Engineering a nanobody against a Bacillus DUF2441 domain-containing protein

The target was a DUF2441 domain-containing protein from Bacillus.

Target sequence: MDKIYHIRNTAIHNEMKQGEIIQCGQELNPFMAPYYKDDMYFSSNQAHLIRLLGYYWHFARETAFEEVRKESFPSLPSRHKCLFATSEEGLRYWIEEFNHPKYQVAEIQVAGEVFKGDASFVNGQGLSLNTVKQKAERYWNGESLDNSKIEYLIDGEVQIVKILNEKDIKQLLKLN

Starting nanobody, numbered sequentially along the chain: EVQLVESGGGLVQAGGSLRLSCVASGIIIGGFEIAWYRQPPGNERDWVATIIGSGLNYADSVKGRFTVSRDNAKNTLYLQMNSLEPEDTATYYCWDGEAKIWGQGTLVTVSS

This is the structural model for those sequences.
């Protein structure tokens, strides 16, 4: 299996350490936890409403993906509880997409369930529920459209093999 | 237009205090990730502190000396800086994690 990488926002989460063991798949991950646990500040300000619309659209989409998984692909890792990772080829896309000013990239090894998904299906705004569920079906079936948007969903034990320094990251991004 | 505008920087002697403000316009910062970063002269931008929801996170170098807070009614992020050291000299920037935007920065100079 090719090397796989986890990207972490270290302005809001603890820094990873080489050799650290992470258990994932039992609790909500940091990506989904806010949607379940935190009330959002509400304001009728127009720019804020647009901001909230995007936030809750992401939640609605993730809920629809989970519904399809539960009904048709129940053995696959949940996007709500998994650890997300990517390939070397996907690293540039995800670093740029996240655009975190403070982050770590770690090479990881997995002892557990791994699902390779294509995030090309996890896109779009203003789509009907039927369209979102059709995209989710293709995603969970493992269809592949764009290798630069590969995401791995991990359920189980993860070992942090190596924390990439700035030089390592720059070298990998130039190859993409 | 969406903007973050920092203020409150200035010259202060070591051991002193300053309070920085970041006023947001065009967006409401409540609930979303918002943070302070700083760029020392000739160096890269370093993380200082973050608020997201009710969570508060601090860089080790500032824990116990700096306090980040947010006033949702004023749409303003604050950084209270106490026990300032010459190493705290930097331009301080506000960052909104949802909008992915920076403010213009405010300069803090700590003299020995």
């Amino acid at each position: 299996m090719d090397k796989i990488y986890h990207i972490r926002n270290t302005a809001i989460h603890n820094e990873m350490k080489q050799g650290e063991i992470i258990q994932c798949g039992q609790e909500l991950n940091p990506f989904m936890a806010p949607y379940y646990k935190d009330d959002m500040y509400f304001s009728s300000n127009q720019a804020h409403l647009i901001r909230l619309l995007g936030y809750y659209w992401h939640f609605a989409r993730e809920t629809a993906f989970e519904e399809v998984r539960k009904e048709s692909f129940p053995s696959l890792p949940s996007r709500h509880k998994c650890l997300f990772a990517t390939s070397e080829e996907g690293l540039r896309y995800w670093i740029e997409e996240f655009n975190h000013p403070k982050y770590q990239v770690a090479e990881i090894q997995v002892a557990g369930e791994v699902f390779k998904g294509d995030a090309s299906f996890v896109n779009g705004q203003g789509l009907s529920l039927n369209t979102v569920k059709q995209k989710a079906e293709r995603y969970w079936n493992g269809e592949s459209l764009d290798n630069s948007k590969i995401e791995y969903l991990i359920d189980g034990e993860v070992q942090i093999v190596k924390i990439l320094n700035e030089k390592d990251i720059k070298q990998l991004l130039k190859l993409n | 237009e969406v903007q973050l505008v920092e203020s409150g920087g200035g010259l202060v002697q070591a051991g002193g205090s300053l309070r920085l403000s970041c006023v947001a316009s065009g967006i409401i910062i409540g609930g979303f990730e918002i943070a302070w970063y700083r760029q020392p002269p000739g160096n890269e931008r370093d993380w200082v502190a973050t608020i997201i929801g009710s969570g508060l996170n601090y860089a080790d170098s500032v824990k116990g000396r700096f306090t980040v807070s947010r006033d949702n009614a004023k749409n303003t992020l604050y950084l209270q800086m106490n026990s300032l050291e010459p190493e705290d000299t930097a331009t301080y920037y506000c960052w909104d994690g949802e909008a992915k935007i920076w403010g213009q920065g405010t300069l803090v100079t700590v003299s020995s």

All structures and outcomes here were computed by a predictive model, and none was confirmed by experiment.

The first variant, p.Gly31Val in CDR1, left computed binding about the same. Glycine had only grazed target Met40 and Tyr41, whereas valine rested against Met40 and Tyr55. Nearby, binder Ile28 found new packing partners but lost target Asn45 and its backbone hydrogen bond to target Arg51, while binder Phe32 lost target Met40. These gains and losses may have cancelled, and the starting design remained the current lead.

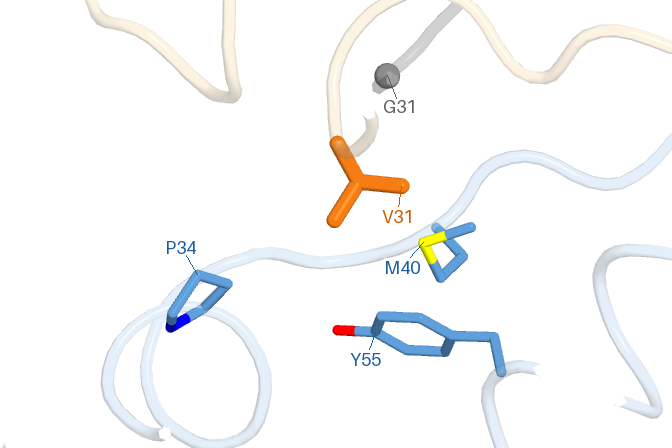
The p.Gly31Val site, with the old residue in gray, the new side chain in orange and target Pro34, Met40 and Tyr55 in blue. Here and below, any dashes link polar atoms that lie close in one sampled model; some don't hold up in repeat predictions, and the text doesn't count them.

With p.Glu33Tyr, also in CDR1, the modelled interaction got weaker. Like glutamate, tyrosine hydrogen-bonded to target Asn9 and lay against Ile12, and new hydrogen bonds even appeared from binder Trp47 to the target Ala11 backbone and from binder Ser54 to target Asp38. The contacts did not explain the decline, although the site may prefer glutamate's charge or slimmer shape.

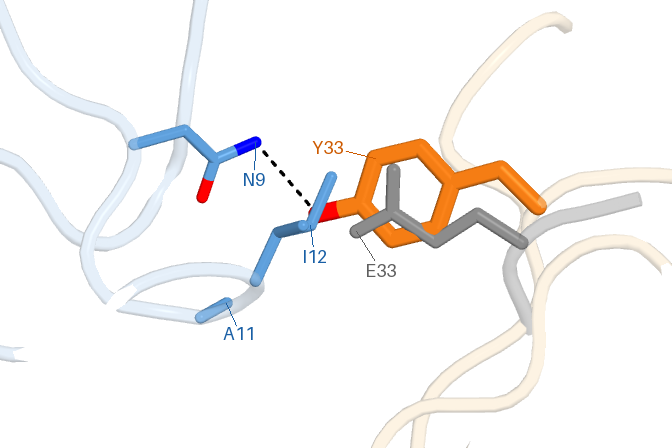
Mutation p.Glu33Tyr beside target Asn9, Ala11 and Ile12.

In CDR3, p.Asp96Ser gave a far poorer predicted binder. Aspartate had formed a salt bridge with Arg51 on a target helix, which short, neutral serine cannot reproduce. The variant could not be placed reliably on the target, suggesting that this charge pair anchored the complex.

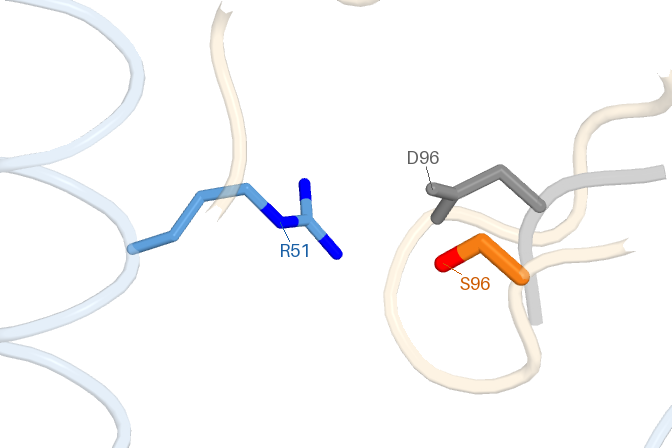
Mutation p.Asp96Ser with target Arg51.

Computed binding went down with p.Asn57Gly in CDR2. Asparagine had leaned on Ile12 in a target loop, but glycine only brushed Ala11 and Ile12. Among other shifts, binder Glu33 also lost target Ile12, while gaining a hydrogen bond to target His100. A looser hold on the Ile12 loop was a plausible cause.

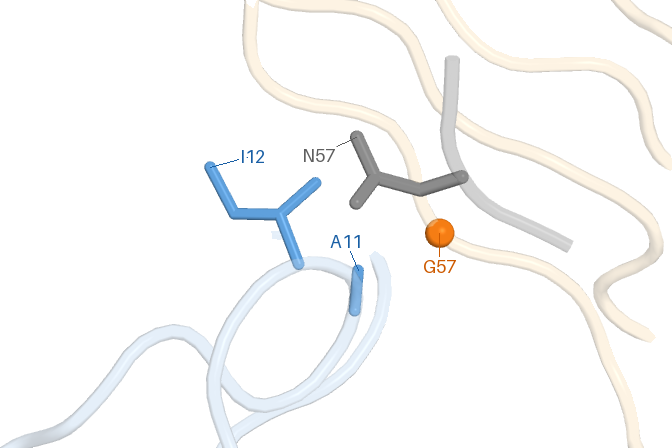
Mutation p.Asn57Gly near target Ala11 and Ile12.

The CDR3 mutation p.Glu98Asp made no appreciable difference to the modelled interaction. Glutamate had lain against target Arg51, and the shorter aspartate formed a salt bridge with it. Because that arginine was already paired with binder Asp96, a second acidic partner may have had little to add. Glutamate was retained.

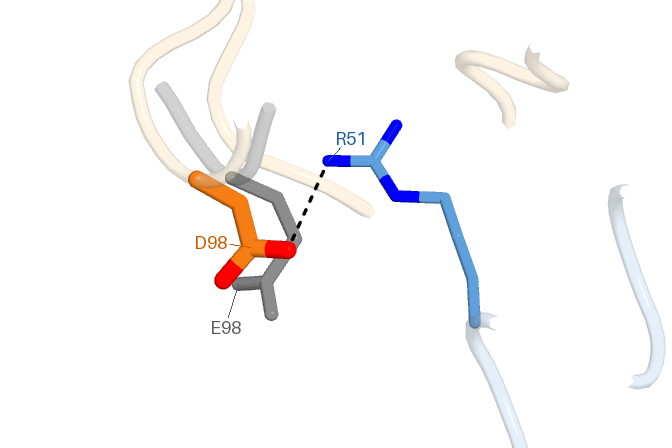
Mutation p.Glu98Asp with target Arg51.

Back in CDR1, p.Glu33Gln sent computed binding sharply down. Glutamine still touched target Ile12 but lost the hydrogen bond to Asn9. Farther away, binder Trp47 parted from target Lys102, binder Glu98 left target Arg51, and binder Lys100 lost its hydrogen bond to the target Phe98 backbone. Since glutamine is nearly the same size as glutamate, the result pointed to a need for the carboxylate itself.

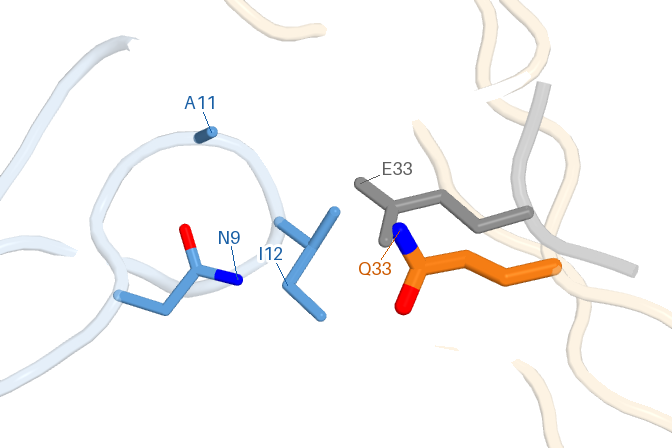
Mutation p.Glu33Gln beside target Asn9, Ala11 and Ile12.

The variant p.Asn57Lys in CDR2 was a better predicted binder. Lysine preserved the contact with target Ile12 and added hydrogen bonds to the backbone of target Thr10 and His13. Its long side chain can lie along a hydrophobic residue while delivering an amino group to exposed carbonyls, which probably outweighed the lost contact between binder Thr50 and target Ile12. This variant became the current lead.

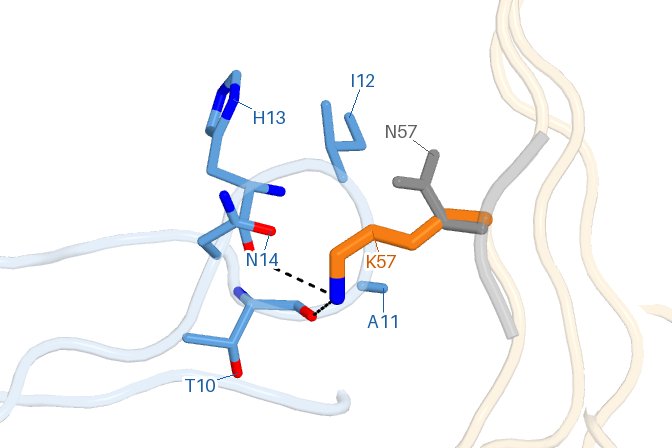
Mutation p.Asn57Lys with target Thr10, Ala11, Ile12, His13 and Asn14.

On that background, p.Glu33Trp in CDR1 made the modelled interaction much weaker. In the current lead, glutamate simply rested on target Ile12, while tryptophan spread across Asn9, Ile12 and His100. Broader contact did not help, and the result fitted the inference from tyrosine and glutamine that neutral side chains could not stand in for the acid.

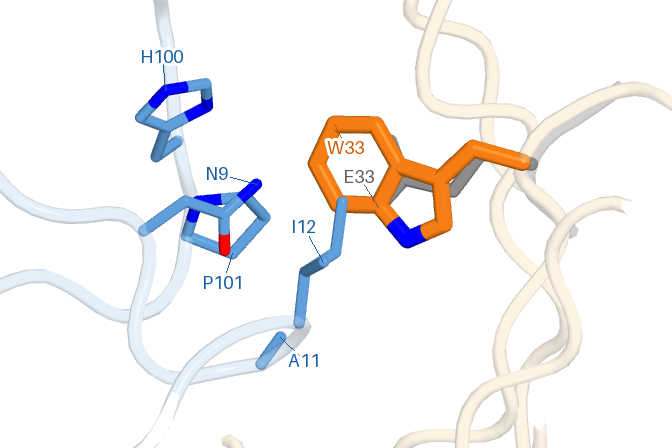
Mutation p.Glu33Trp among target Asn9, Ala11, Ile12, His100 and Pro101.

Computed binding held roughly steady with p.Ile28Pro in CDR1. Isoleucine had touched target Asn45 and His48, whereas proline touched His48 and Arg51, and both made the backbone hydrogen bond to Arg51. The branched side chain therefore seemed dispensable, but proline was not carried forward.

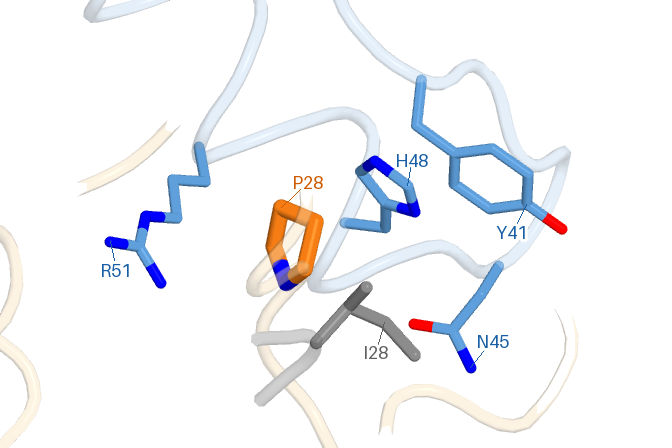
Mutation p.Ile28Pro near target Tyr41, Asn45, His48 and Arg51.

Introducing p.Thr50Trp into CDR2 produced a much poorer predicted binder. Threonine had hydrogen-bonded to the backbone of target Ala11, and with tryptophan the model found no dependable arrangement of the complex. The mutation removed the hydroxyl and probably put too much bulk against the target loop.

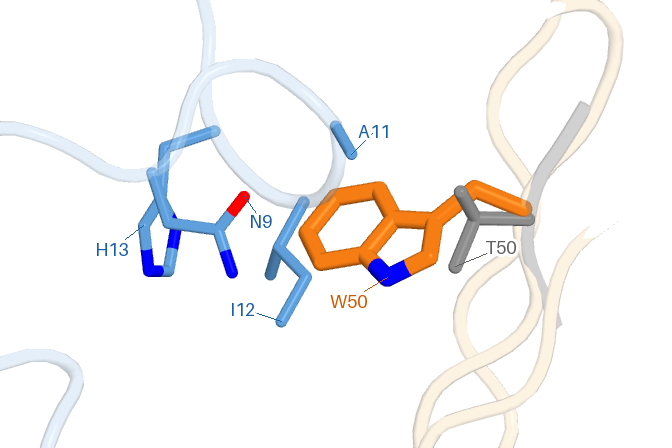
Variant p.Thr50Trp laid onto the earlier design's pose, with target Asn9, Ala11, Ile12 and His13.

With p.Ile28Ala in CDR1, computed binding went up. Alanine gave up target Asn45 but kept the His48 contact and the backbone hydrogen bond to Arg51, and neighboring binder Ile27 now settled against that arginine. A smaller side chain may have let CDR1 fit the target helix more comfortably. Ala28 joined Lys57 in the current lead.

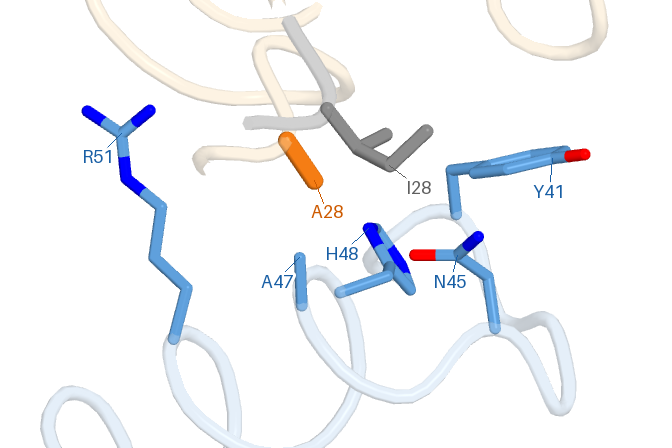
Mutation p.Ile28Ala near target Tyr41, Asn45, Ala47, His48 and Arg51.

The CDR2 variant p.Ile52Tyr was about as good a predicted binder as the current lead. Tyrosine maintained isoleucine's contact with target Ile12 and also reached Pro34. There appeared to be room for a ring but little reward for it, so isoleucine stayed.

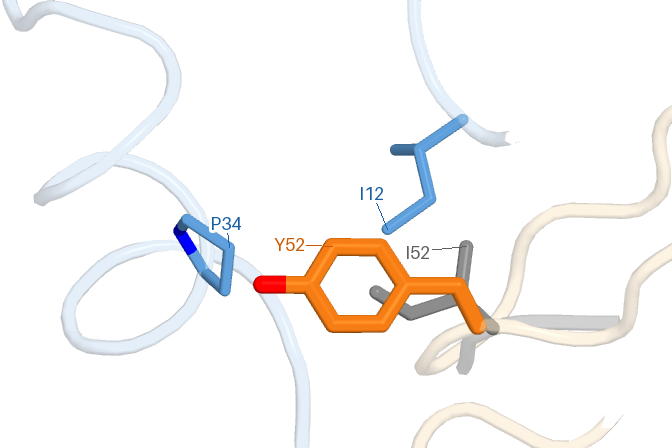
Mutation p.Ile52Tyr with target Ile12 and Pro34.

The modelled interaction became far weaker after p.Phe32Arg in CDR1. Phenylalanine had nestled among target Met40, Arg51 and Tyr55, while the arginine variant had no trustworthy placement. Losing an aromatic ring from this largely hydrophobic patch and bringing a positive charge close to target Arg51 were both likely penalties.

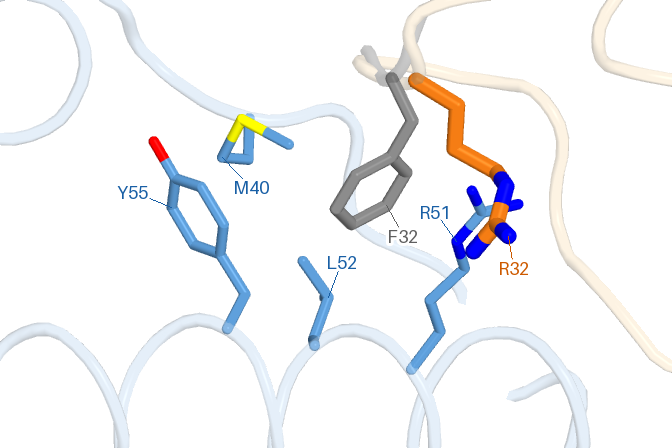
Variant p.Phe32Arg superimposed on the earlier design's pose, with target Met40, Arg51, Leu52 and Tyr55.

The mutation p.Ala28Gly in CDR1 strengthened the modelled interaction. Glycine shed alanine's contact with target His48 and kept only the backbone hydrogen bond to Arg51. No new contact accounted for the gain, but less bulk or greater backbone freedom may have eased the fit. The current lead now carried Gly28 and Lys57.

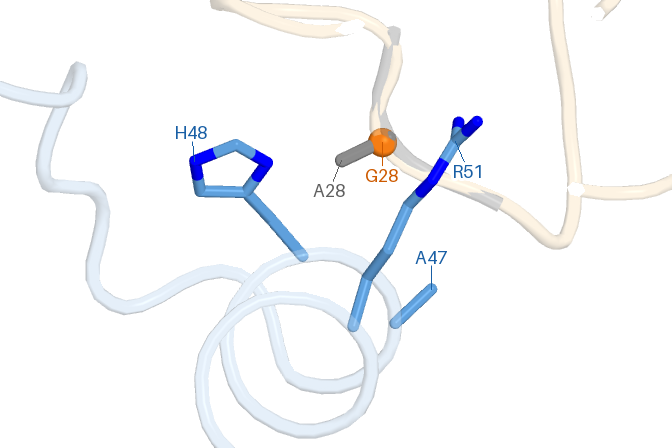
Mutation p.Ala28Gly beside target Ala47, His48 and Arg51.

At the adjacent CDR1 position, p.Ile29Glu lowered computed binding. Isoleucine had skimmed target His48 and Arg51, and glutamate made similarly faint contact with Met40, Tyr41 and His48. Binder Gly28, however, lost its backbone hydrogen bond to target Arg51. The mutation may have disturbed the loop, although p.Gly31Val had lost the equivalent bond without a net cost.

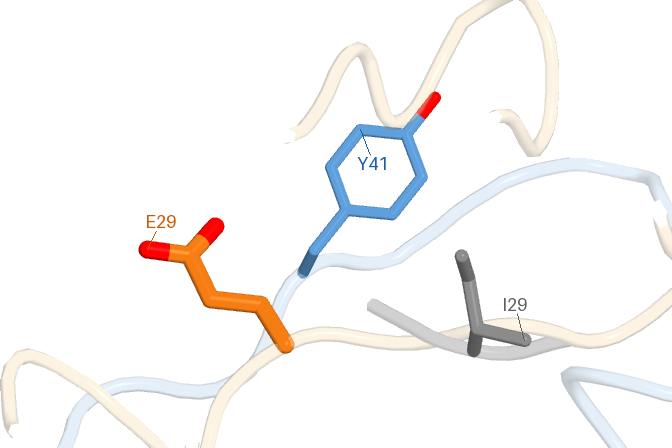
Mutation p.Ile29Glu with target Tyr41, the old binder laid onto the new pose.

In CDR2, p.Ser54Ala left the modelled interaction essentially unchanged. Neither serine nor alanine made a persistent contact with the target, so the hydroxyl presumably contributed little. The mutation was not kept.

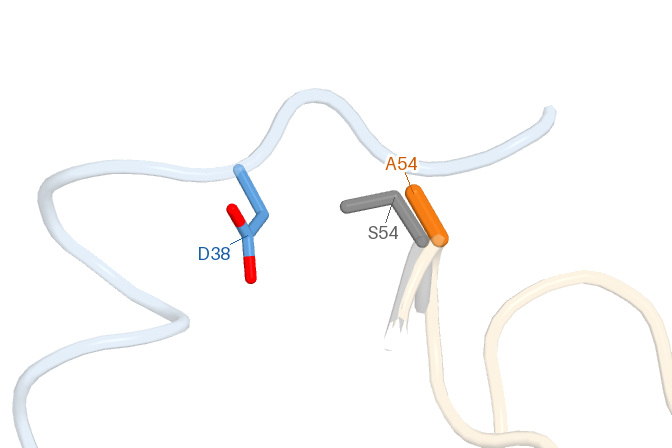
Mutation p.Ser54Ala with target Asp38.

The best design overall was p.Ile28Gly+p.Asn57Lys, a far better predicted binder than the starting nanobody, with a confidently modelled interface.

Final sequence: EVQLVESGGGLVQAGGSLRLSCVASGIGIGGFEIAWYRQPPGNERDWVATIIGSGLKYADSVKGRFTVSRDNAKNTLYLQMNSLEPEDTATYYCWDGEAKIWGQGTLVTVSS

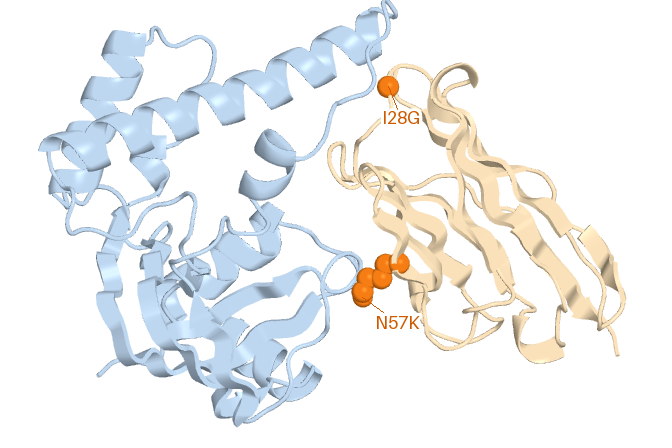
The whole final complex, with the target in pale blue, the binder in pale orange and the side chains that differ from the start as orange spheres.

The predictions favored a binder that engaged both the target helix bearing Arg51 and the target loop around Ile12. At the helix, they called for an acid at binder position 96 to pair with target Arg51, and for the aromatic binder Phe32 against target Met40, Arg51, Leu52 and Tyr55. Binder position 28 did best as glycine, which still offered a backbone hydrogen bond to target Arg51.

At the loop, the preferred binder residues were acidic Glu33 facing target Asn9, small, hydroxyl-bearing Thr50 at the target Ala11 backbone, and the long hydrogen-bond donor Lys57 reaching the backbone of target Thr10 and His13. Binder Tyr37, Trp95 and Trp102 also gathered around target Pro101, although no variant tested their importance.

The changes to avoid, according to the predictions, were neutralizing binder position 33 or 96, putting arginine at 32 or glutamate at 29, crowding position 50 with a large ring, and removing the side chain at 57. Added contacts at binder positions 31, 52 and 98 brought no clear gain in computed binding.